# Side-chain choices in a nanobody against a RelE/ParE toxin

The target is a RelE/ParE family toxin, or possibly one domain of it, from a type II toxin-antitoxin system in Cytophagales. The site spans a strand near the N-terminus and neighbouring helices, with a mix of charged and nonpolar side chains.

Target sequence: MNYDVILSDGFKRKFKSLSKKYRSLNGELAELISSLEENPNQGTSLGQRCYKIRLSIRSKSTGKSGGARIITYVVTEDEQVILLTIYDKKDKANLEPGELDQLLNDSAE

Starting nanobody: QVQLQESGGGTVQPGGSLKLSCSAAPESFSSLQTMGWFRQAPGQEREFVAGIFLSLGITYYADSVKGRFTISRDNAMNAVYLQMNSVKAEDTAVYYCAARKTYSSGLGGPGKAYWGQGTQVTVSS

Structure prediction before any mutation:
């Protein structure tokens, strides 16, 4: 049984912004979505059924590789994985206190 | 209920081109996140051809069609298209439009996607 992948509105906005900077991001996301359908529990657990997944990405302006982070939420009872947010590790090391709760709250809509 | 209307099938010579279309009613189309095309040749399983994540505009393809087929969307017409170029005999199949309200690179299994009736593409000399 495969999981459905849902992209939150917040994820979509941040992804569009980041994809302008990183040429490989679209391909990486497509591959990740395919992988999550079969294995929803990827990455480092953050508790609350959320995970942090690392993506390698390459800058359009410099060509140098970097890292992006995707936060997921696994809803096993609905067989869904929700992509909550994406960020450049250069811009953000960790989620702020309370941010995970806010992301979960926003995705409930 | 999402109803998908396919068109554009027919007979084409090897090396030729054909454009398939798949549309939905405006209110249905706005609820869709992924659309794409599958195909089924006689005696074979239905196989993925091309897909698009509608709100992101990201396209992805089966290896067998990369560089030859292009999927695109037209939000004004509530439709997606499959431009088939450099067609080969092995492209002969019934082509099915598929859509989902969720993001899925394979458009999910049976029962999780909306399917069109299919349109026949025949590549013959």
């Amino acid at each position: 049984m495969n999981y459905d992948v849902i992209l939150s509105d917040g994820f979509k906005r941040k992804f569009k912004s980041l994809s302008k900077k990183y040429r490989s991001l679209n391909g990486e996301l497509a591959e990740l979505i395919s992988s999550l359908e079969e294995n929803p529990n990827q990455g480092t657990s953050l508790g609350q059924r959320c995970y942090k997944i690392r993506l390698s990405i390459r800058s359009k302006s410099t060509g140098k590789s970097g890292g992006a982070r995707i936060i997921t939420y696994v809803v096993t009872e609905d067989e869904q994985v929700i992509l909550l947010t994406i960020y450049d590790k250069k811009d953000k090391a960790n989620l702020e206190p309370g941010e995970l709760d806010q992301l979960l709250n926003d995705s409930a809509e | 209920q999402v109803q998908l209307q396919e068109s554009g099938g027919g007979t084409v010579q090897p090396g030729g081109s054909l454009k398939l279309s798949c549309s939905a009613a405006p209110e249905s189309f706005s609820s869709l996140q992924t659309m794409g095309w599958f195909r089924q040749a006689p005696g074979q399983e239905r196989e993925f051809v091309a897909g698009i994540f509608l709100s992101l505009g990201i396209t992805y393809y089966a290896d067998s069609v990369k560089g030859r087929f292009t999927i695109s969307r037209d939000n004004a017409m509530n439709a997606v298209y499959l431009q088939m170029n450099s067609v080969k005999a092995e492209d002969t199949a019934v082509y099915y439009c598929a859509a989902r309200k969720t993001y899925s690179s394979g458009l999910g299994g049976p029962g999780k996607a909306y399917w069109g009736q299919g349109t026949q593409v025949t590549v013959s000399s």

Residues are numbered sequentially along each chain, without an antibody numbering scheme. All structures and binding outcomes here are computed, and none is measured. Each round alters the parent sequence, meaning the best design up to that point.

## Round 1

Problem: The starting nanobody has no reliable placement on the toxin, so Ser55 in its CDR2 loop has no known partner. What does Ser55Asp do?

Solution: Predicted binding is stronger, and this variant becomes the parent sequence. Asp55 forms a salt bridge with the toxin's Lys12, which probably helps fix the loop against that helix.

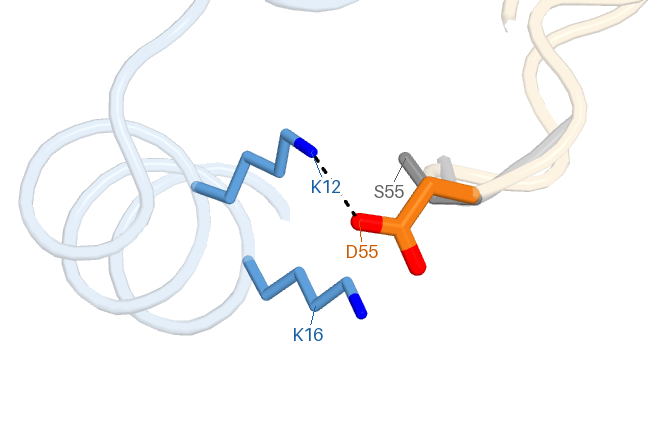
Ser55Asp near the toxin's Lys12 and Lys16, with the old side chain gray, the new one orange and target residues blue. These views use one predicted model apiece and draw its polar contacts as dashes; a bond that most other predictions lack is treated as absent in the text.

## Round 2

Problem: Asp55 pairs with the toxin's Lys12. How does Asp55Trp compare?

Solution: The ranking is about level, so Asp55 stays. Tryptophan lies against the toxin's Leu7, Lys12 and Phe15, while the binder's Leu56, Ile58 and Tyr103 lose packing contacts. The new nonpolar surface seems to offset these losses and the missing salt bridge.

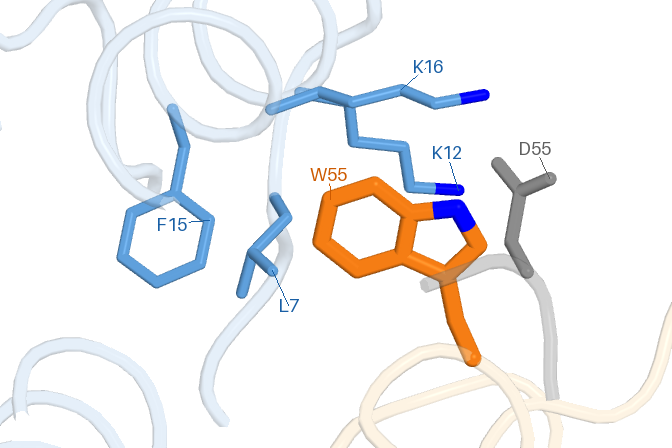
Asp55Trp with the toxin's Leu7, Lys12, Phe15 and Lys16.

## Round 3

Problem: Leu56 in CDR2 rests against the toxin's Lys12, Phe15 and Lys16, and Arg100 in CDR3 forms a salt bridge with its Asp4. What follows from Leu56Lys with Arg100Asn?

Solution: Computed binding goes down sharply, and the pair is dropped. The complex is no longer reliably placed. Lys56 may be repelled by the toxin's lysines, and Asn100 cannot form a salt bridge, but their effects cannot be separated here.

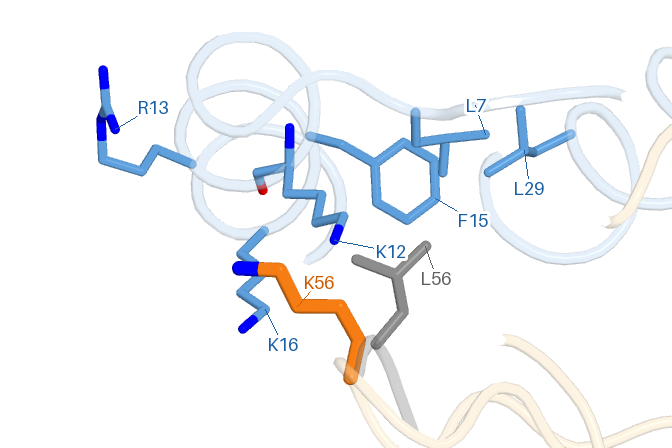
Leu56Lys, laid onto the earlier design's pose, with the toxin's Leu7, Lys12, Arg13, Phe15, Lys16 and Leu29.

## Round 4

Problem: Phe53 in CDR2 touches the toxin's Ala30 and Ile33, while Arg100 pairs with its Asp4. How does Phe53Asn with Arg100His fare?

Solution: The variant ranks lower and is set aside. Its position on the toxin is uncertain. It gives up both a nonpolar ring and a dependable positive charge, and either could explain the decline.

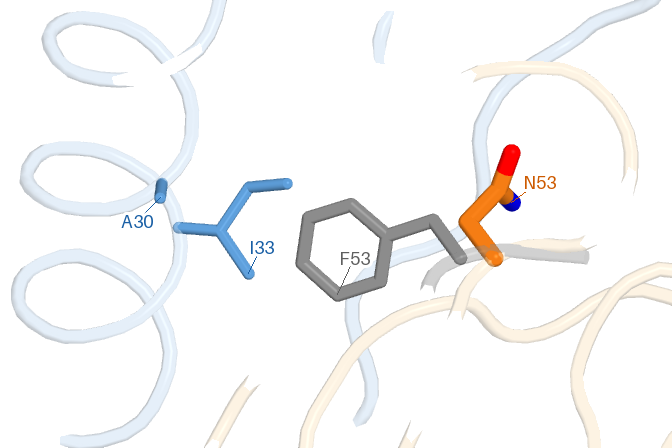
Phe53Asn beside the toxin's Ala30 and Ile33.

## Round 5

Problem: Gly109 in CDR3 only grazes the toxin's Asn2. What is the effect of Gly109Tyr?

Solution: Predicted binding is essentially unchanged, and glycine is kept. Tyrosine leans on Asn2 and hydrogen-bonds to its backbone. Contacts with this terminal loop apparently add little, perhaps because it is exposed to solvent.

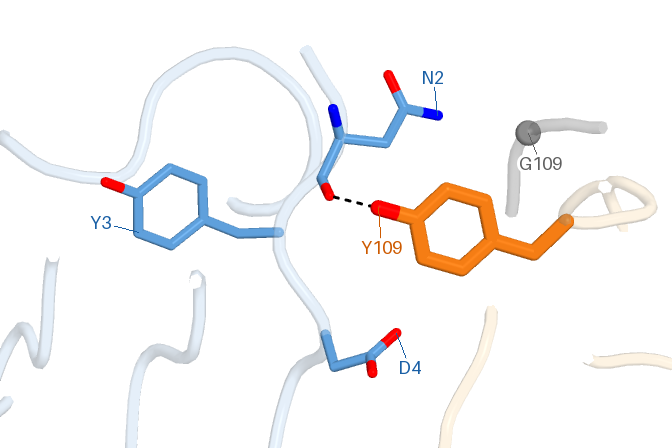
Gly109Tyr with the toxin's Asn2, Tyr3 and Asp4.

## Round 6

Problem: Ser105 in CDR3 sits against the toxin's Ser34. What does Ser105Ala change?

Solution: The two designs rank alike, so the parent sequence stands. Alanine keeps the contact, suggesting that the hydroxyl is dispensable. Elsewhere, the binder's Tyr60 reaches the toxin's Ala30, and its Leu56 leaves the toxin's Lys16.

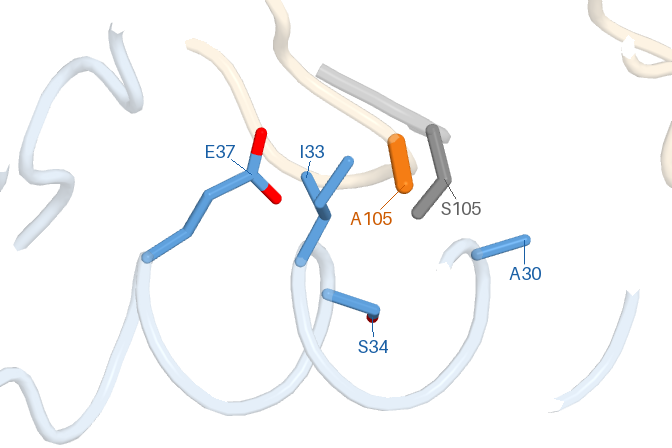
Ser105Ala with the toxin's Ala30, Ile33, Ser34 and Glu37.

## Round 7

Problem: Ser104 in CDR3 hydrogen-bonds to the toxin's Glu37. How does Ser104Thr compare?

Solution: By the model, the variant is less likely to bind, and serine stays. No dependable pose emerges. Threonine retains a hydroxyl, but its branch next to the backbone may disturb the loop's shape.

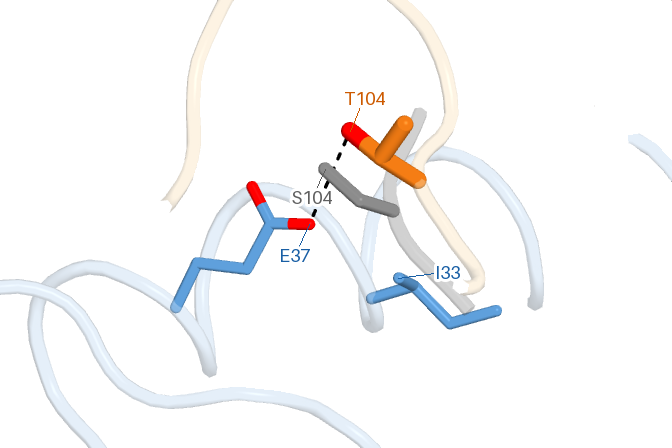
Ser104Thr near the toxin's Ile33 and Glu37.

## Round 8

Problem: Leu56 lies against the toxin's Lys12, Phe15 and Lys16. What happens with Leu56Gly?

Solution: Predicted binding is much weaker, and the substitution is discarded. The model cannot settle on a placement. Leucine probably supplies needed nonpolar contact with the phenyl ring and the lysines' carbon chains, and glycine may also loosen the loop.

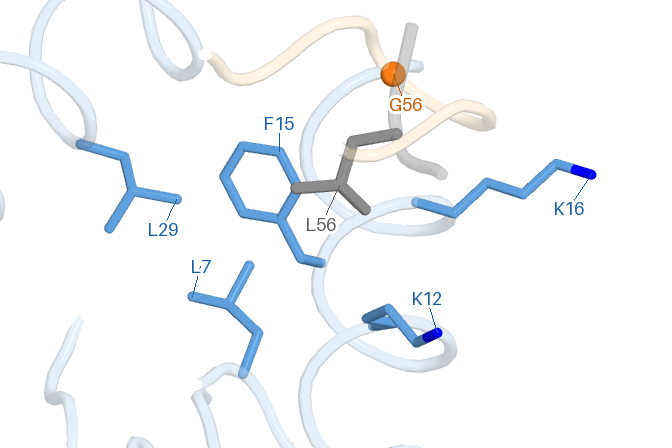
Leu56Gly with the toxin's Leu7, Lys12, Phe15, Lys16 and Leu29.

## Round 9

Problem: Phe53 covers the toxin's Ala30 and Ile33. What does Phe53Arg do?

Solution: It is inferior by the score and is not kept. The pose becomes uncertain. This nonpolar patch likely suits a ring better than a charged group, which would also fit the Asn53 variant of round 4.

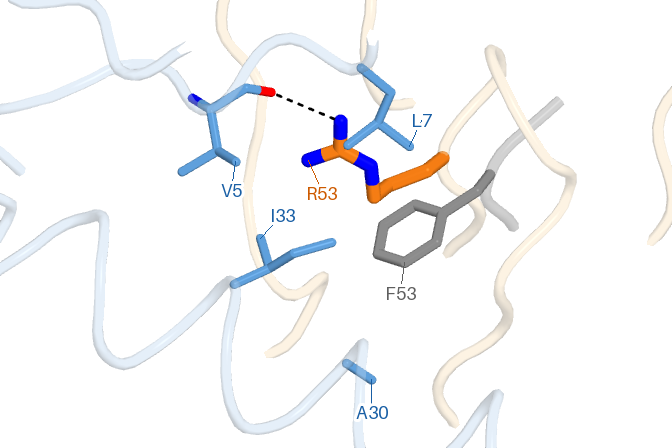
Phe53Arg with the toxin's Val5, Leu7, Ala30 and Ile33.

## Round 10

Problem: Tyr103 in CDR3 makes a backbone-to-backbone hydrogen bond with the toxin's Val5, touches its Leu7 and Lys12, and hydrogen-bonds to that lysine. How does Tyr103Phe fare?

Solution: Computed binding goes down, so tyrosine remains. The variant has no trustworthy placement. Only a hydroxyl is removed, which suggests that this spot favors a ring with some polarity.

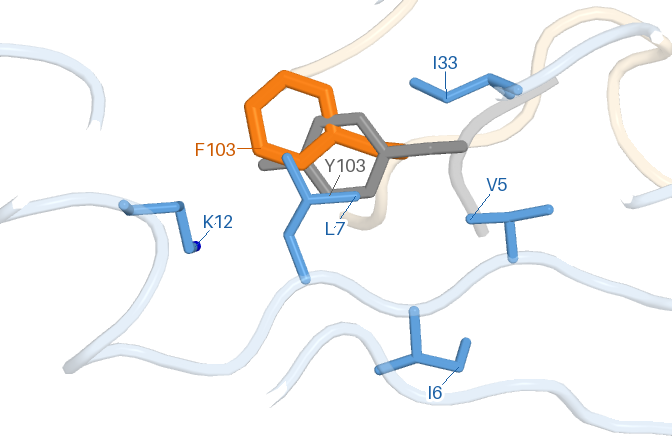
Tyr103Phe with the toxin's Val5, Ile6, Leu7, Lys12 and Ile33.

## Round 11

Problem: Leu56 touches Phe15 and the flanking Lys12 and Lys16 on the toxin. What is the result of Leu56Asp?

Solution: The design ranks far lower, and leucine is retained. The binding mode is left unresolved. Although aspartate complements the lysines in charge, all three replacements so far point to a need for nonpolar bulk here.

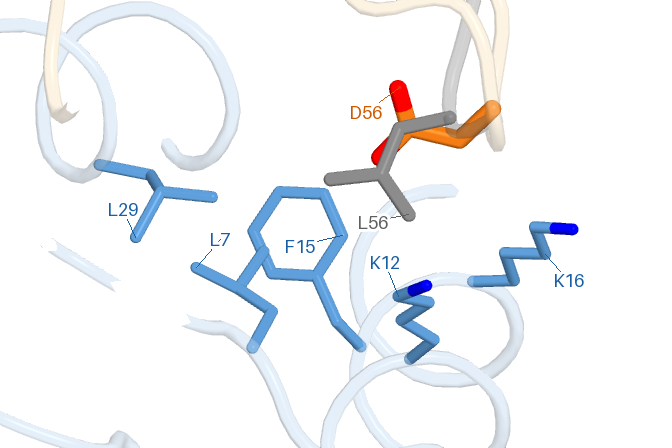
Leu56Asp, laid onto the earlier design's pose, with the toxin's Leu7, Lys12, Phe15, Lys16 and Leu29.

## Round 12

Problem: Ser104 shares a hydrogen bond with the toxin's Glu37. What does Ser104Phe do?

Solution: Computed binding holds roughly steady, and the parent sequence is unchanged. The ring rests on Glu37. The binder's Tyr60 and Leu107 gain contact with the toxin's Ala30 and Ser34, respectively, while its Lys112 loses a salt bridge to the toxin's Asp4. Gains and losses seem to cancel, and size alone cannot explain threonine's result.

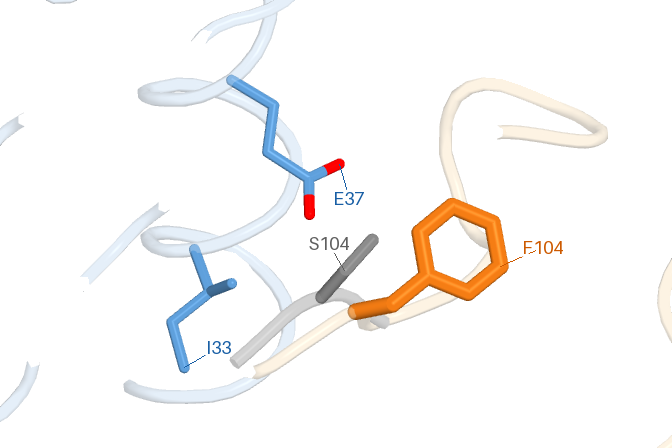
Ser104Phe near the toxin's Ile33 and Glu37.

## Round 13

Problem: Gln33 in CDR1 just brushes the toxin's Lys12, and Ser105 touches its Ser34. How does Gln33Lys with Ser105Phe compare?

Solution: The pair is superior by the score, and both substitutions enter the parent sequence. Phe105 and the binder's Tyr60 now meet the toxin's Ala30. The binder's Phe53 loses that contact, and its Tyr103 stops leaning on the toxin's Lys12. Lys33 sits near the like charge of Lys12, which offers no obvious benefit. Added helix packing is a plausible cause, but neither substitution is tested alone.

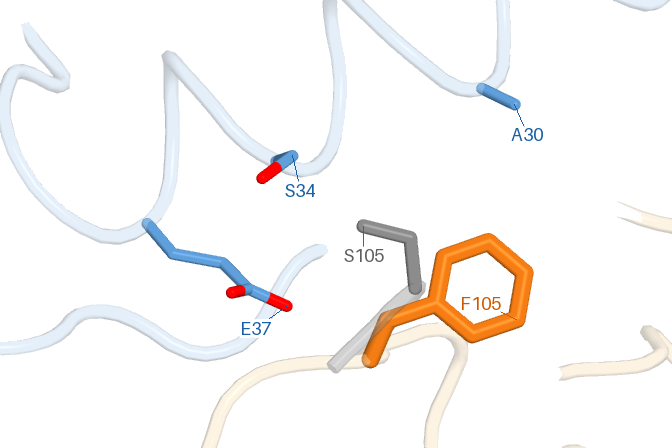
Ser105Phe with the toxin's Ala30, Ser34 and Glu37.

## Round 14

Problem: Tyr103 bonds to the toxin's Val5 backbone, touches its Leu7 and hydrogen-bonds to its Lys12. What follows from Tyr103His?

Solution: Predicted binding is much stronger, and histidine is carried forward. It keeps the Val5 and Leu7 contacts but not the bond to Lys12, so that bond is evidently not essential. The binder's Tyr60 now touches and hydrogen-bonds to the toxin's Ser34, and its Ser104 switches from the toxin's Glu37 to Asp4. A smaller ring that is still polar, unlike phenylalanine, may let the loops seat better.

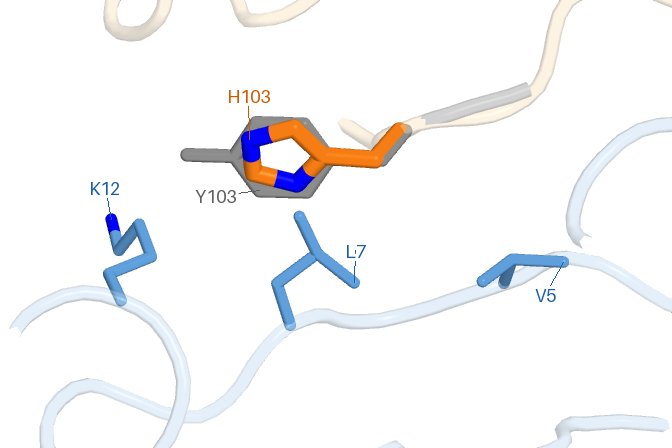
Tyr103His with the toxin's Val5, Leu7 and Lys12.

## Round 15

Problem: Gly106 in CDR3 hydrogen-bonds through its backbone to the toxin's Glu37. What does Gly106His do?

Solution: Computed binding falls steeply, so glycine stays. His106 touches and hydrogen-bonds to the toxin's Asn2 and Glu37, and the binder's His103 gains a bond to the toxin's Leu7 backbone. However, Phe105 comes off the toxin's Ala30 and Ile33, and Ser104 loses its bond to Asp4. The added side chain seems to displace more valuable contacts.

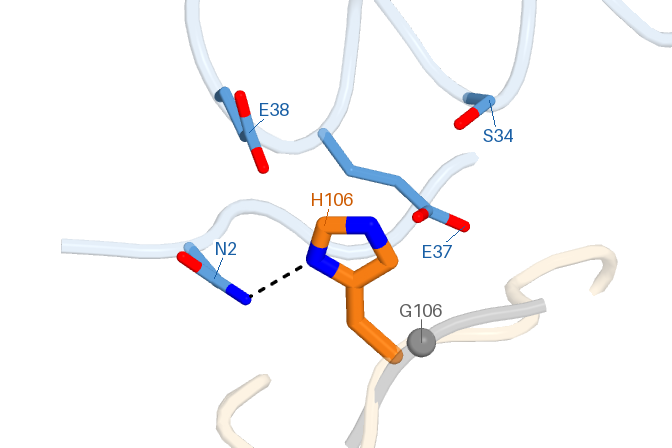
Gly106His with the toxin's Asn2, Ser34, Glu37 and Glu38.

## Round 16

Problem: In CDR3, Pro110 lies against the toxin's Asp4 and Glu79, and the backbone of Gly111 bonds to Asp4. How does Pro110Tyr with Gly111Phe fare?

Solution: By the model, this variant is far less likely to bind, and it is dropped. Neither ring holds a lasting contact. The binder's Thr102, His103 and Ser104 gain contacts, but its Tyr60 loses hydrogen bonds to the toxin's Glu31 and Ser34. Proline and glycine probably shape the loop, though their separate roles are unknown.

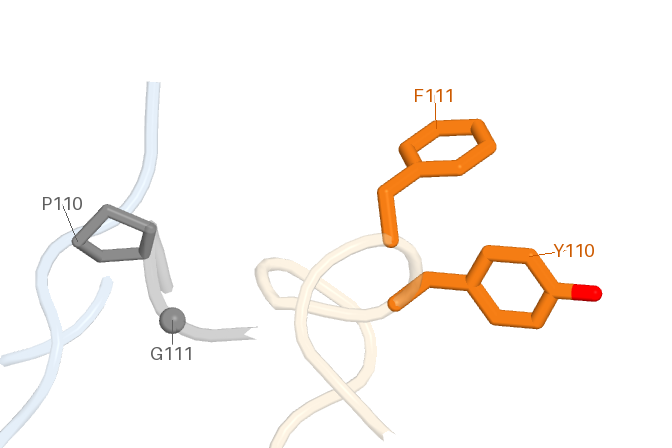
Pro110Tyr and Gly111Phe, with the old binder laid onto the new pose and no target residue close enough to draw.

## Round 17

Problem: Ser104 now hydrogen-bonds to the toxin's Asp4 and to its Val5 backbone. What is the effect of Ser104Asp?

Solution: The variant ranks far lower, leaving the parent sequence in place. No convincing pose remains. A carboxylate between the toxin's Asp4 and Glu37 is likely repelled, and it cannot donate a hydrogen bond as serine does.

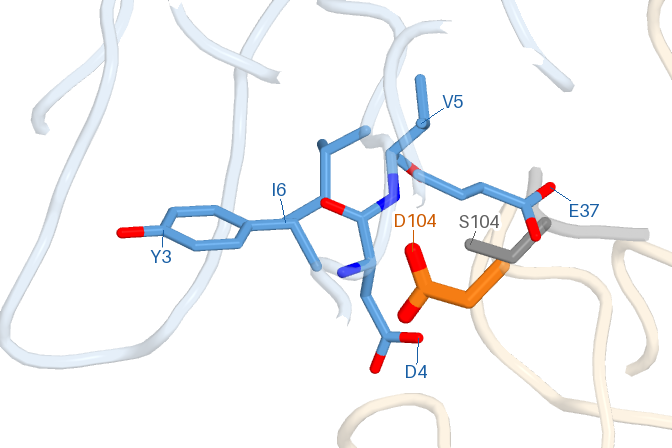
Ser104Asp, laid onto the earlier design's pose, with the toxin's Tyr3, Asp4, Val5, Ile6 and Glu37.

## Round 18

Problem: Asp55 forms a salt bridge with the toxin's Lys12. How does Asp55Leu compare?

Solution: Predicted binding is far weaker, and aspartate is kept. The nanobody's placement becomes unreliable. Leucine gives up the charge and presumably lacks the broad surface that let tryptophan compensate, although that test used an earlier parent sequence.

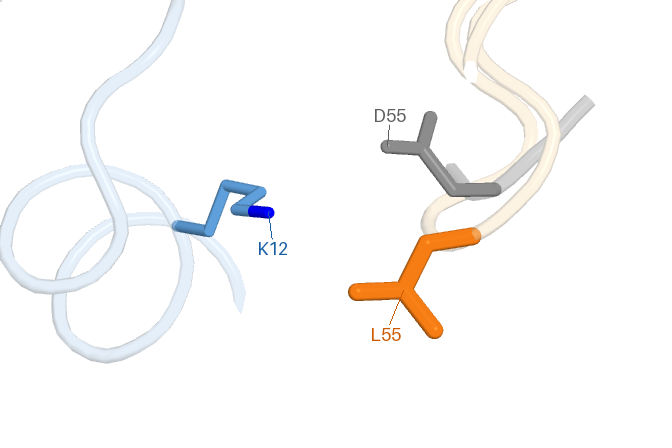
Asp55Leu beside the toxin's Lys12.

## Round 19

Problem: Arg100 pairs with the toxin's Asp4. What happens with Arg100Tyr?

Solution: Computed binding goes down, so arginine stays. Tyrosine finds no stable partner. The binder's Leu107 and Lys112 gain contacts, but its Ser104 and Pro110 both let go of Asp4, and Pro110 also leaves the toxin's Glu79. The salt bridge likely organizes this cluster, consistent with rounds 3 and 4.

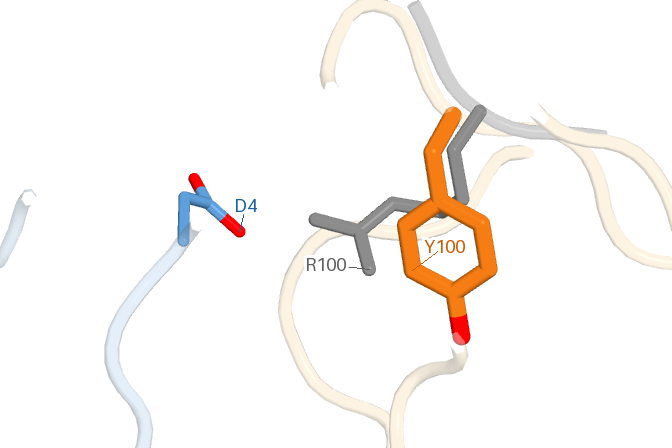
Arg100Tyr beside the toxin's Asp4.

## What this target wants from a binder

The best design comes from round 14 and carries Gln33Lys, Ser55Asp, Tyr103His and Ser105Phe. It ranks far higher than the start, with a confidently predicted interface.

Final sequence: QVQLQESGGGTVQPGGSLKLSCSAAPESFSSLKTMGWFRQAPGQEREFVAGIFLDLGITYYADSVKGRFTISRDNAMNAVYLQMNSVKAEDTAVYYCAARKTHSFGLGGPGKAYWGQGTQVTVSS

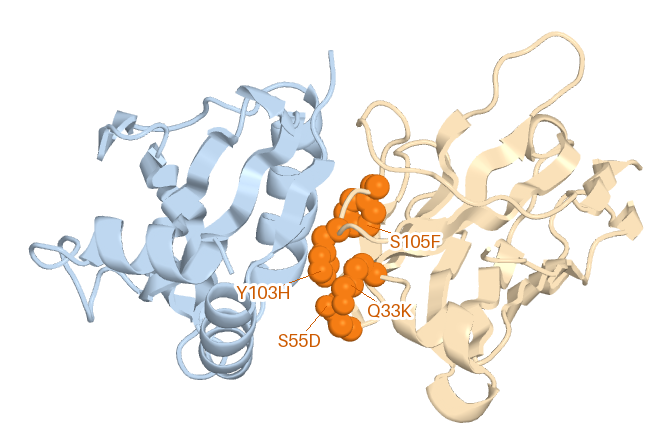
The whole final complex, with the target pale blue, the binder pale orange and side chains that differ from the start as orange spheres.

Along the toxin's strand, the predictions favor a positive charge at binder position 100 to meet Asp4, a compact polar ring at 103 beside Val5 and Leu7, and serine at 104 as a hydrogen-bond donor. They also favor keeping Gly106 and the Pro110–Gly111 pair, which probably preserve the shape of CDR3.

On the helices, they favor an acid at binder position 55 for the toxin's Lys12, leucine at 56 against its Lys16, and phenylalanine at 53 over its Ile33. Phe105 covers the toxin's Ala30 and Ile33, though its benefit is not separated from that of Lys33. The binder's Ile58, Tyr60 and Lys66 also contact the helices but are never varied.

The predictions argue against charge or lost bulk at binder positions 53 and 56, leucine at 55, phenylalanine at 103, and threonine or an acid at 104. Extra contacts appear to be of little value when they displace those already holding the interface together.